Mutating an antibody Fv against a dinitrogenase iron-molybdenum cofactor biosynthesis domain-containing protein

The target, from Elusimicrobiota bacterium: MIIAATSMGETLDSAFCEKFGRAPYFIIYDTSSSSFKAVKNSAVLLDSGAGPEAVRQLSSFGVQILLAGHIGGNASSALEAAKIKAVTGFSSSKTVEQVLSDFGKNPE

The starting Fv, numbered sequentially along each chain: VH: EVHLVESGGALVKPGGSLKLSCAASGFRFDISILSWVRQTPDKRLEWVATINYDGSKKYYPDSVKGQFTISRDNAKNTLYLQMSSLKSEDTAMYYCSIRGLLGGTYWGQGTSVTVSS VL: DVLMTQTPLSLPVSLGDQASISCKSSQSLLDSNGKSYLEWYLQKPGQSPKLLVYKVSKRHSGVPDRFSGSGSGTDFTLKISRVEAEDLGTYYCFQSLGSSSAFGGGTKLEIK

The two are predicted to dock like this:
């Protein structure tokens, strides 16, 4: 299972980023190997369309689930088209590792 | 907390069949990779099956390939092991296990299978 | 399938001794990032195996710092700096890189 989280930095200890389209980084977590990589979000530099471009990047990495704070309407439509499930409501008061842990322990 | 409970272990004659169940709670089952592991009477541990989150990929060691079938029901949070053509060397304690999202492995209490004439 | 060879099979000790357990794989356990993945378990009589160490050297929550794991590629070691009575039991190494998994044969740590 490939899970993405929006992050302020390049490690699991980094603060979670509540912004989706303009998050500085994506943490791409592979549950099968319990490993991750950090990807710099190129959409952060766009004048417009950051959400749909961020979705295109996640789709290129095979992301199946996105952990995010808030998802706007254009990004939501793009995620649905890319068959990426978005789980929202996570807070920047937590690290990426804490958000992953909360997601894995919460059955619903 | 992760909770795994195996059931269905029994005394079975050689050539028989048996289906084991593992009831799971305290974690997100539908994204989890799950396995069956057995411990033989001589205390050796042997991995016997792994299934990915949606059941689309199943893996077995050569020793049980074609004999055991792993399956899952994500709606019931339940893992299964169908065993057929059972032999005396299949006598063991059978555990279900889950790989933790951030690493490590969690185990149930086990269910006992005895294959004896 | 990957073969895991664990030595010794039996390790008699006195309390307070240092203990060392070896685990060797028939194939390299390096992933594409040059990292190795190997776990160590302790099974006490009447219990299921409990995780001690994962990703070669990471102690699981609540595991005392007298336990240390090391190694890479094909050769791995678990060390116990001062054996206590609660450390007695059977130790297993385990790997799950790729589509298969394998345990070592076990090492019984016991009072001599």
């Amino acid at each position: 299972m490939i899970i993405a989280a929006t992050s302020m930095g390049e490690t699991l200890d980094s603060a979670f980023c509540e912004k989706f389209g303009r998050a500085p980084y994506f943490i791409i977590y592979d549950t099968s190997s319990s490993s991750f990589k950090a990807v710099k979000n190129s959409a952060v530099l766009l004048d417009s369309g950051a959400g749909p471009e961020a979705v295109r990047q996640l789709s290129s990495f095979g992301v199946q689930i996105l952990l995010a704070g808030h998802i706007g309407g254009n990004a939501s439509s793009a995620l649905e088209a890319a068959k990426i499930k978005a789980v929202t409501g996570f807070s920047s008061s937590k690290t990426v590792e804490q958000v992953l842990s909360d997601f894995g322990k919460n059955p619903e | 907390e992760v909770h795994l409970v195996e059931s269905g272990g029994a005394l079975v004659k050689p050539g028989g069949s048996l289906k084991l169940s593992c009831a799971a709670s305290g974690f997100r089952f539908d994204i989890s990779i799950l396995s069956w592991v057995r411990q033989t009477p001589d205390k050796r541990l042997e991995w016997v099956a792994t299934i990915n989150y949606d059941g689309s990929k199943k893996y077995y060691p050569d020793s049980v390939k074609g004999q055991f079938t792993i399956s899952r029901d994500n709606a019931k949070n339940t893992l299964y092991l169908q065993m057929s053509s059972l032999k005396s060397e299949d006598t063991a304690m059978y555990y279900c296990s889950i790989r933790g999202l951030l690493g490590g492995t969690y185990w149930g209490q086990g269910t006992s299978v005895t294959v004896s004439s | 399938d990957v073969l895991m060879t664990q030595t010794p099979l039996s390790l008699p000790v006195s309390l307070g001794d240092q203990a060392s357990i070896s685990c060797k794989s028939s194939q390299s356990l390096l992933d594409s990032n040059g990292k190795s993945y190997l776990e160590w378990y302790l099974q006490k009589p009447g219990q299921s195996p409990k995780l001690l160490v994962y990703k070669v050297s990471k102690r699981h929550s609540g595991v005392p710092d007298r336990f240390s794991g090391s190694g890479s590629g094909t050769d791995f070691t678990l060390k116990i700096s001062r054996v206590e009575a609660e450390d007695l039991g059977t130790y297993y190494c385990f790997q799950s890189l790729g589509s298969s998994s394998a345990f070592g044969g076990g090492t019984k740590l016991e009072i001599k």

All structures and binding outcomes here are computed, not measured.

Trial 1. Say we engineer heavy-chain Arg99Gln + light-chain Val56Ala + light-chain Ser101Leu into the binder: gain, loss, or no real change in binding? Prediction: Loss, so the starting design remains the parent sequence. In CDR-H3, Arg99 grazes target Thr31, Ser32 and Ser34, which the shorter glutamine does not steadily reach. Neither light-chain site makes steady contact. A hydrogen bond and a salt bridge appear elsewhere, so the contacts do not explain the loss.

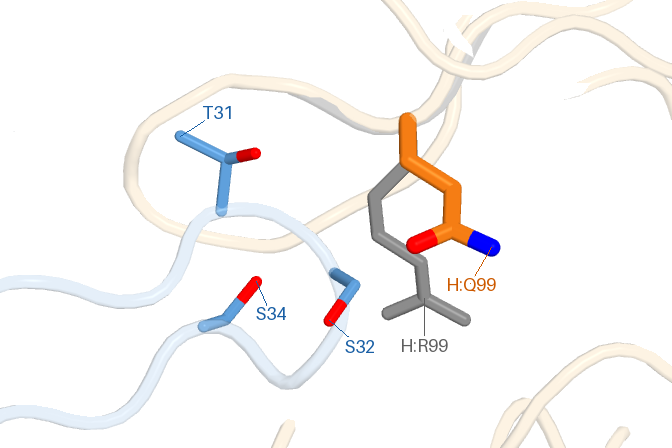
Heavy-chain Arg99Gln, old side chain gray and new orange, with target Thr31, Ser32 and Ser34 in blue. The close-ups each come from a single predicted structure, whose polar contacts are dashed; the text follows the consensus of the predictions, so the two can differ.

Trial 2. Should I expect heavy-chain Arg99Ser + Leu101Val + Leu102Lys to boost binding? Prediction: No, expect a steep decline. The parent's two CDR-H3 leucines cover target Tyr29, Thr31, Leu100 and Ser101. The variant cannot be placed reliably, perhaps because a charged lysine suits this largely hydrophobic patch poorly.

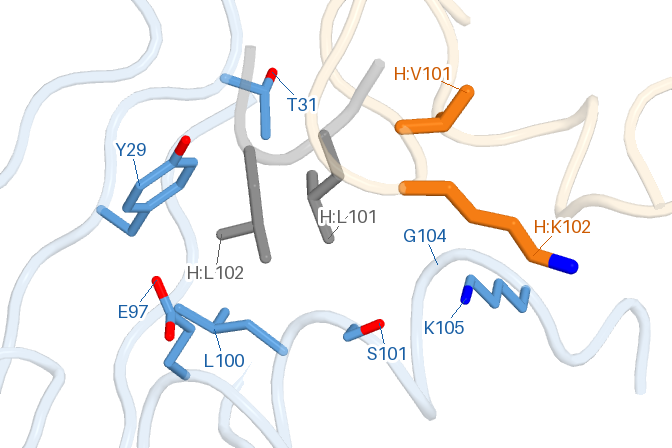
Heavy-chain Leu101Val + Leu102Lys, overlaid on the parent's pose, near target Tyr29, Thr31 and Leu100.

Trial 3. Does heavy-chain Tyr53Met + Gly103Leu weaken or strengthen binding? Prediction: Weakens it greatly, leaving the pose uncertain. In CDR-H2, Tyr53 rests against target Met1 and hydrogen-bonds to Gln64, a bond methionine is ill-equipped to make. Leucine may also crowd the spot where heavy-chain Gly103 skims target Tyr29 and Ser34.

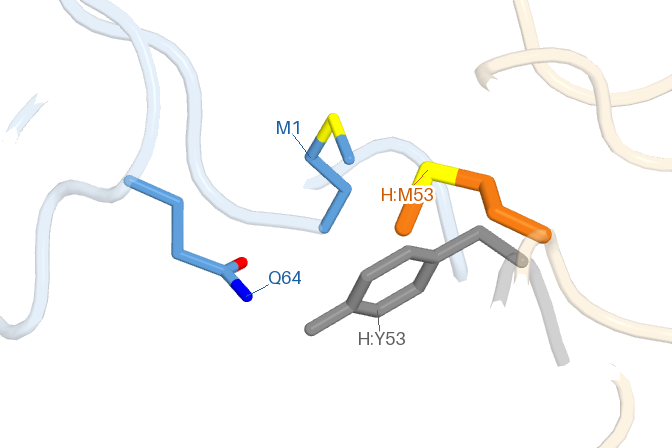
Heavy-chain Tyr53Met with target Met1 and Gln64.

Trial 4. Is binding gained or reduced with heavy-chain Leu101Tyr + light-chain Tyr37Val + light-chain Lys55Asn? Prediction: Sharply reduced, with no dependable pose. Tyrosine may be too bulky where heavy-chain Leu101 meets target Thr31 and Leu100. The shorter light-chain residues may forfeit Lys55's hydrogen bond to the target's Ser34 backbone and Tyr37's faint contacts nearby.

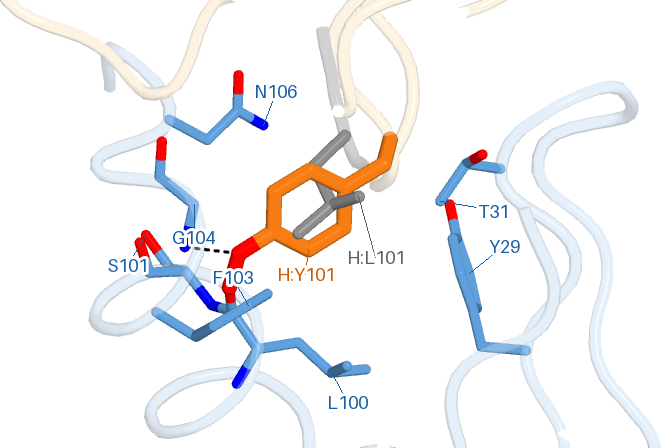
Heavy-chain Leu101Tyr near target Tyr29, Thr31 and Leu100.

Trial 5. May I ask whether heavy-chain Gly26Val + Arg28Lys + Leu102Arg reduces the binder's hold? Prediction: Yes, severely, and the binding mode is unresolved. In CDR-H1, Arg28 hydrogen-bonds to the backbone of target Phe103 and Asn106 at a helix end. Lysine keeps the charge but lacks arginine's broad fan of donors. Heavy-chain Leu102Arg also brings charge to the hydrophobic patch, while Gly26 only brushes the target.

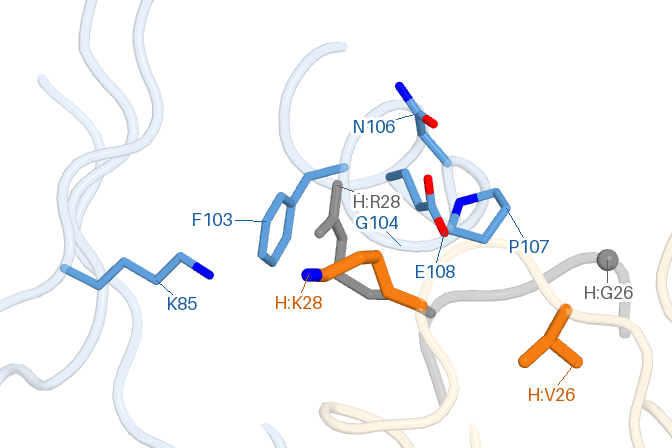
Heavy-chain Arg28Lys + Gly26Val, overlaid on the parent's pose, near target Phe103, Gly104 and Asn106.

Trial 6. Say we introduce heavy-chain Ile31Val + Ile33Asp + Arg99Pro: gain, loss, or no real change? Prediction: A large loss, without a trustworthy pose. In the parent, Ile31 touches target Met1 and Phe103, and Ile33 touches target Ser32. Aspartate may be costly to bury, and proline may distort CDR-H3, but the three mutations cannot be judged separately.

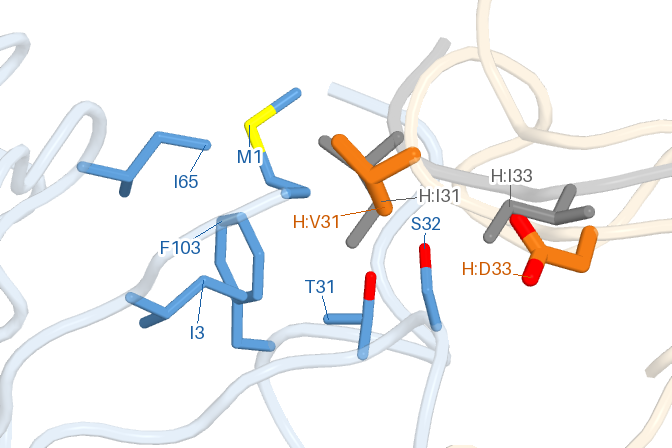
Heavy-chain Ile31Val + Ile33Asp near target Met1, Ser32 and Phe103.

Trial 7. Should I expect heavy-chain Arg28Leu + Gly100Asn + Gly103Gln to boost binding? Prediction: No, expect a major decline. No clear pose emerges. Leucine cannot supply Arg28's side-chain hydrogen bonds, and replacing two glycines that skim target Ser34 may restrict the shape of CDR-H3.

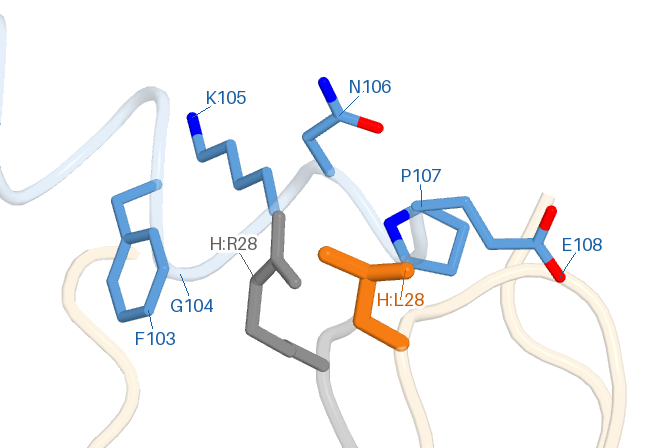
Heavy-chain Arg28Leu, overlaid on the parent's pose, near target Phe103, Gly104 and Asn106.

Trial 8. Does heavy-chain Leu101Gln + heavy-chain Leu102Phe + light-chain Tyr37Gln weaken or strengthen binding? Prediction: Weakens it greatly, and placement is uncertain. A polar amide and a rigid ring plausibly fit target Tyr29 and Leu100 less well than the leucines. Light-chain Tyr37, in CDR-L1, has only marginal contacts to lose.

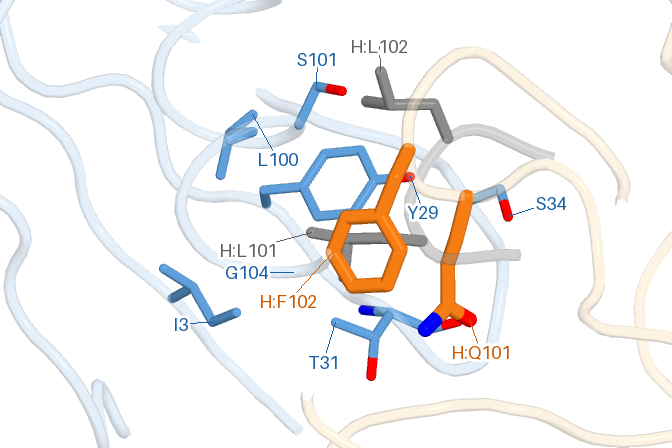
Heavy-chain Leu101Gln + Leu102Phe near target Tyr29, Thr31 and Leu100.

Trial 9. Is binding gained or reduced with heavy-chain Arg28Ser + Tyr53His + Arg99His? Prediction: Heavily reduced, with no reliable pose. All three side chains shorten, so serine probably falls short of the target's Asn106 backbone, and histidine at heavy-chain 53 may miss target Gln64.

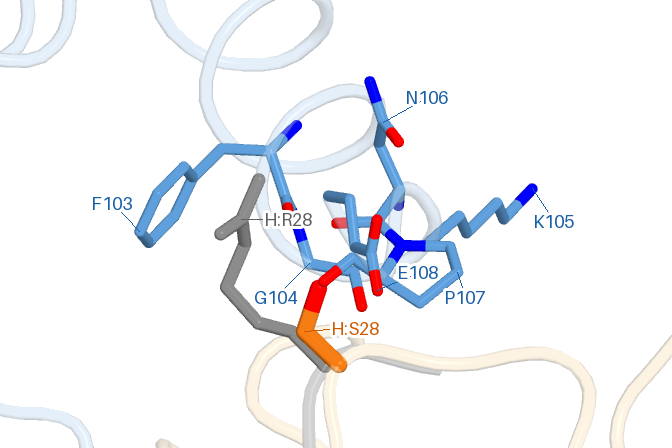
Heavy-chain Arg28Ser, overlaid on the parent's pose, near target Phe103, Asn106 and Pro107.

Trial 10. Might heavy-chain Ile31Val + Ser32His reduce the binder's hold? Prediction: No, the hold becomes firmer, and this variant becomes the parent sequence. Valine keeps isoleucine's contacts with target Met1 and Phe103. Histidine lies against target Gly104, where serine made no steady contact; glycine's lack of a side chain plausibly leaves room for the ring. Heavy-chain Leu101 also trades target Leu100 for Phe103. Neither mutation is tested alone.

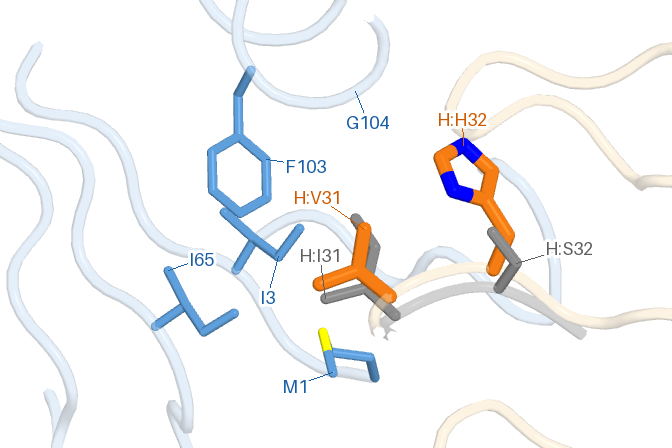
Heavy-chain Ile31Val + Ser32His near target Met1, Phe103 and Gly104.

Trial 11. Say we add heavy-chain Gly26Gln + Val31Tyr + Leu102Ser: gain, loss, or no real change? Prediction: A large loss, with the pose in doubt. Tyrosine may overfill valine's place beside target Met1 and Phe103, while serine offers little to replace leucine's packing against target Tyr29, Glu97, Leu100 and Ser101.

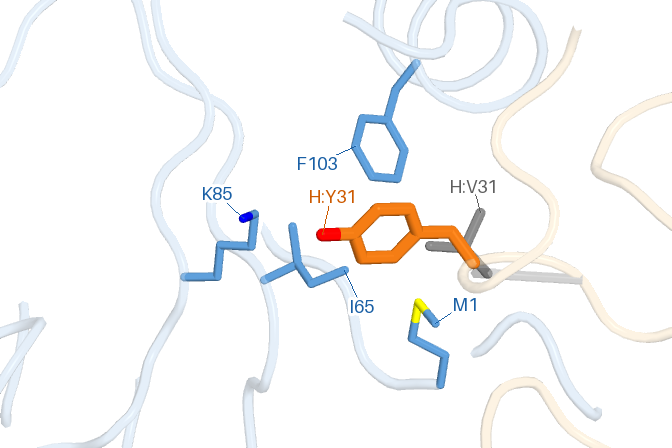
Heavy-chain Val31Tyr near target Met1 and Phe103.

Trial 12. Should I expect heavy-chain Arg28Ile + heavy-chain Leu101Thr + light-chain Tyr37Leu to boost binding? Prediction: No, expect a steep decline and no settled pose. In this parent, heavy-chain Arg28 also bonds to the backbone of target Glu108, and light-chain Tyr37 to that of target Ser33. Their aliphatic replacements have no side-chain donors, and threonine offers less hydrophobic surface than leucine.

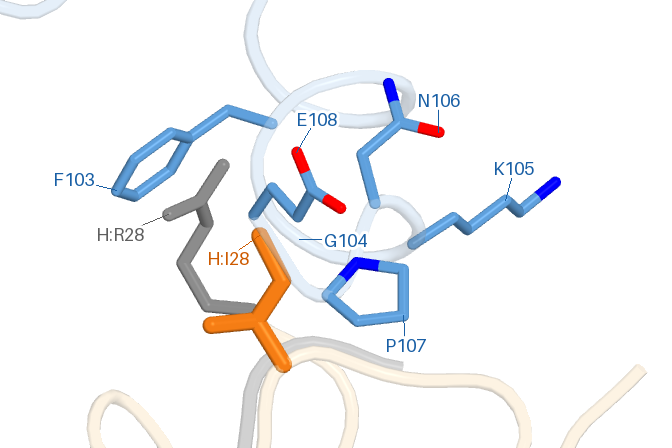
Heavy-chain Arg28Ile, overlaid on the parent's pose, near target Phe103, Asn106 and Glu108.

Trial 13. Does heavy-chain Tyr53Ile + light-chain Asn33Tyr weaken or strengthen binding? Prediction: Weakens it greatly. Isoleucine still touches target Met1 but loses the hydrogen bond to Gln64, suggesting that packing alone is insufficient here. The new light-chain tyrosine makes no steady contact where asparagine grazed target Ser35. Light-chain Tyr37 also loses its bond to target Ser33, and heavy-chain Arg28 its packing against target Gly104.

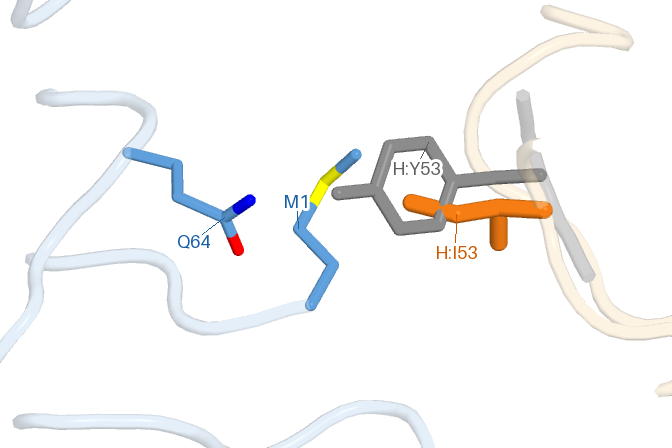
Heavy-chain Tyr53Ile with target Met1 and Gln64.

Trial 14. Is binding gained or reduced with heavy-chain Gly100Phe + heavy-chain Leu101Ile + light-chain Asp31Asn? Prediction: Gained, and all three carry into the new parent sequence. Where glycine made no steady contact, phenylalanine meets target Lys105, plausibly along its hydrocarbon stem. Isoleucine gives up leucine's backbone hydrogen bond to target Tyr29 and nestles against Tyr29, Thr31 and Leu100. Light-chain Asn31 bonds to the target's Ser34 backbone, which aspartate did not, perhaps because an amide can donate. Heavy-chain Arg99 also switches its hydrogen bond from target Ser32 to Ser34. The credit cannot be divided among the mutations.

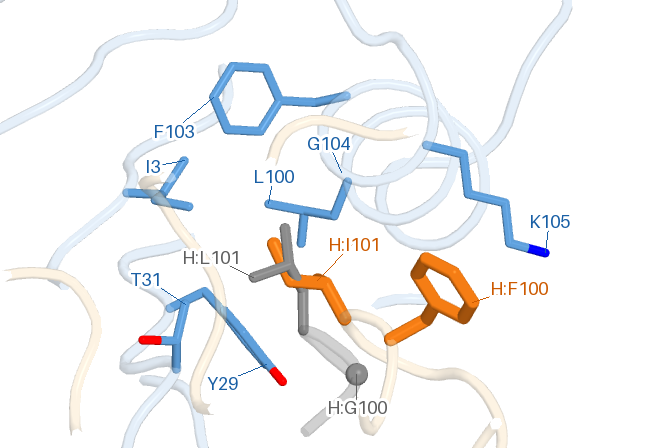
Heavy-chain Gly100Phe + Leu101Ile near target Tyr29, Thr31, Leu100 and Lys105.

Trial 15. May I ask whether heavy-chain Gly26Arg + light-chain Gly98Ala reduces the binder's hold? Prediction: Yes, the hold is reduced. Both sites only brush the target, before and after. However, light-chain Asn31, Ser32 and Asn33 lose contacts with target Ser35 and Phe36, including two hydrogen bonds, so the cost may come indirectly from a shift of CDR-L1.

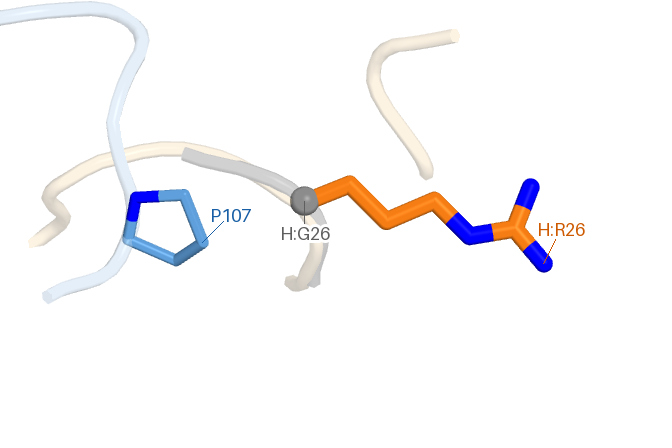
Heavy-chain Gly26Arg with target Pro107.

Trial 16. Say we introduce heavy-chain Tyr53Trp + Arg99Pro: gain, loss, or no real change? Prediction: A large loss, with no credible pose. Tryptophan is aromatic but lacks the hydroxyl that probably reaches target Gln64, and proline cannot reproduce arginine's hydrogen bond to target Ser34.

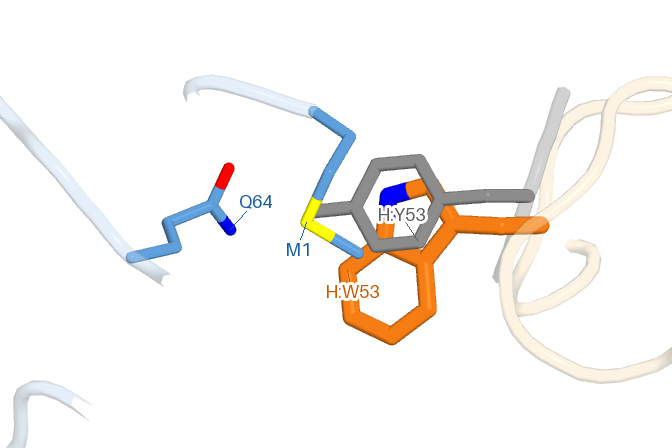
Heavy-chain Tyr53Trp, overlaid on the parent's pose, with target Met1 and Gln64.

Trial 17. Should I expect heavy-chain Arg99Asn + heavy-chain Phe100Arg + light-chain Gly98Glu to boost binding? Prediction: No, expect a major decline. Asparagine loses the bond to target Ser34. The new arginine still lies against target Lys105 but brings two positive charges together, which is probably unfavorable. Glutamate gains contact with target Ser32, while light-chain Asn33 loses its bond to the target's Phe36 backbone.

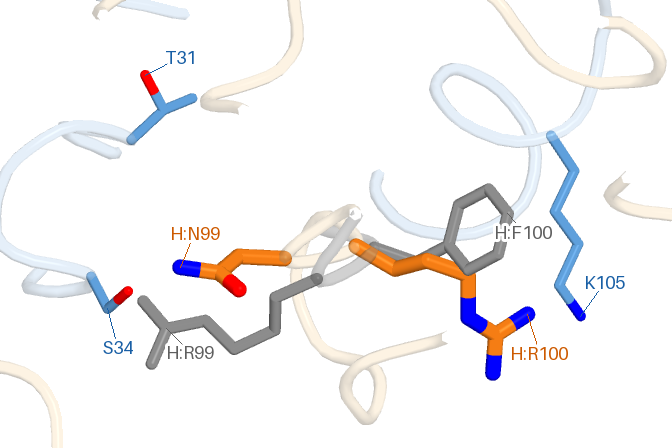
Heavy-chain Arg99Asn + Phe100Arg with target Thr31, Ser34 and Lys105.

The best design is that of trial 14, carrying heavy-chain Ile31Val + Ser32His + Gly100Phe + Leu101Ile and light-chain Asp31Asn. It is predicted to bind far better than the start, with a confidently modelled interface.

Its sequence: VH: EVHLVESGGALVKPGGSLKLSCAASGFRFDVHILSWVRQTPDKRLEWVATINYDGSKKYYPDSVKGQFTISRDNAKNTLYLQMSSLKSEDTAMYYCSIRFILGGTYWGQGTSVTVSS VL: DVLMTQTPLSLPVSLGDQASISCKSSQSLLNSNGKSYLEWYLQKPGQSPKLLVYKVSKRHSGVPDRFSGSGSGTDFTLKISRVEAEDLGTYYCFQSLGSSSAFGGGTKLEIK

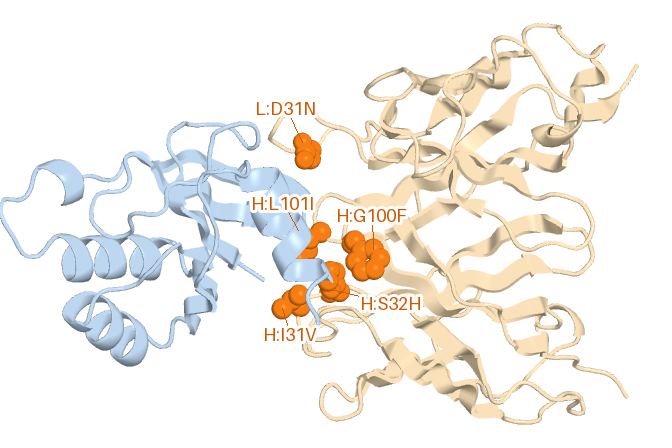
The final complex, target pale blue and binder pale orange, with side chains that differ from the start as orange spheres.

Since every trial combines mutations, preferences at single positions are inferences. On the heavy chain, the predictions favor Arg28 bonding to the target's Phe103 and Asn106 backbone and pairing with Glu108, and Tyr53 spanning target Met1 and Gln64. They favor compact Val31 against target Met1 and Phe103, rings at heavy-chain 32 and 100 against target Gly104 and Lys105, and aliphatic Ile101 and Leu102 over target Tyr29 and Leu100.

Along the target's Ser34 to Phe36 strand, they favor hydrogen-bonding partners: heavy-chain Arg99 and light-chain Asn31, Ser32 and Asn33. Light-chain Lys55 adds a salt bridge to target Glu97. They disfavor replacing heavy-chain Arg28, Tyr53 or Arg99, putting polar or aromatic side chains at heavy-chain 101 and 102, and placing positive charge beside target Lys105.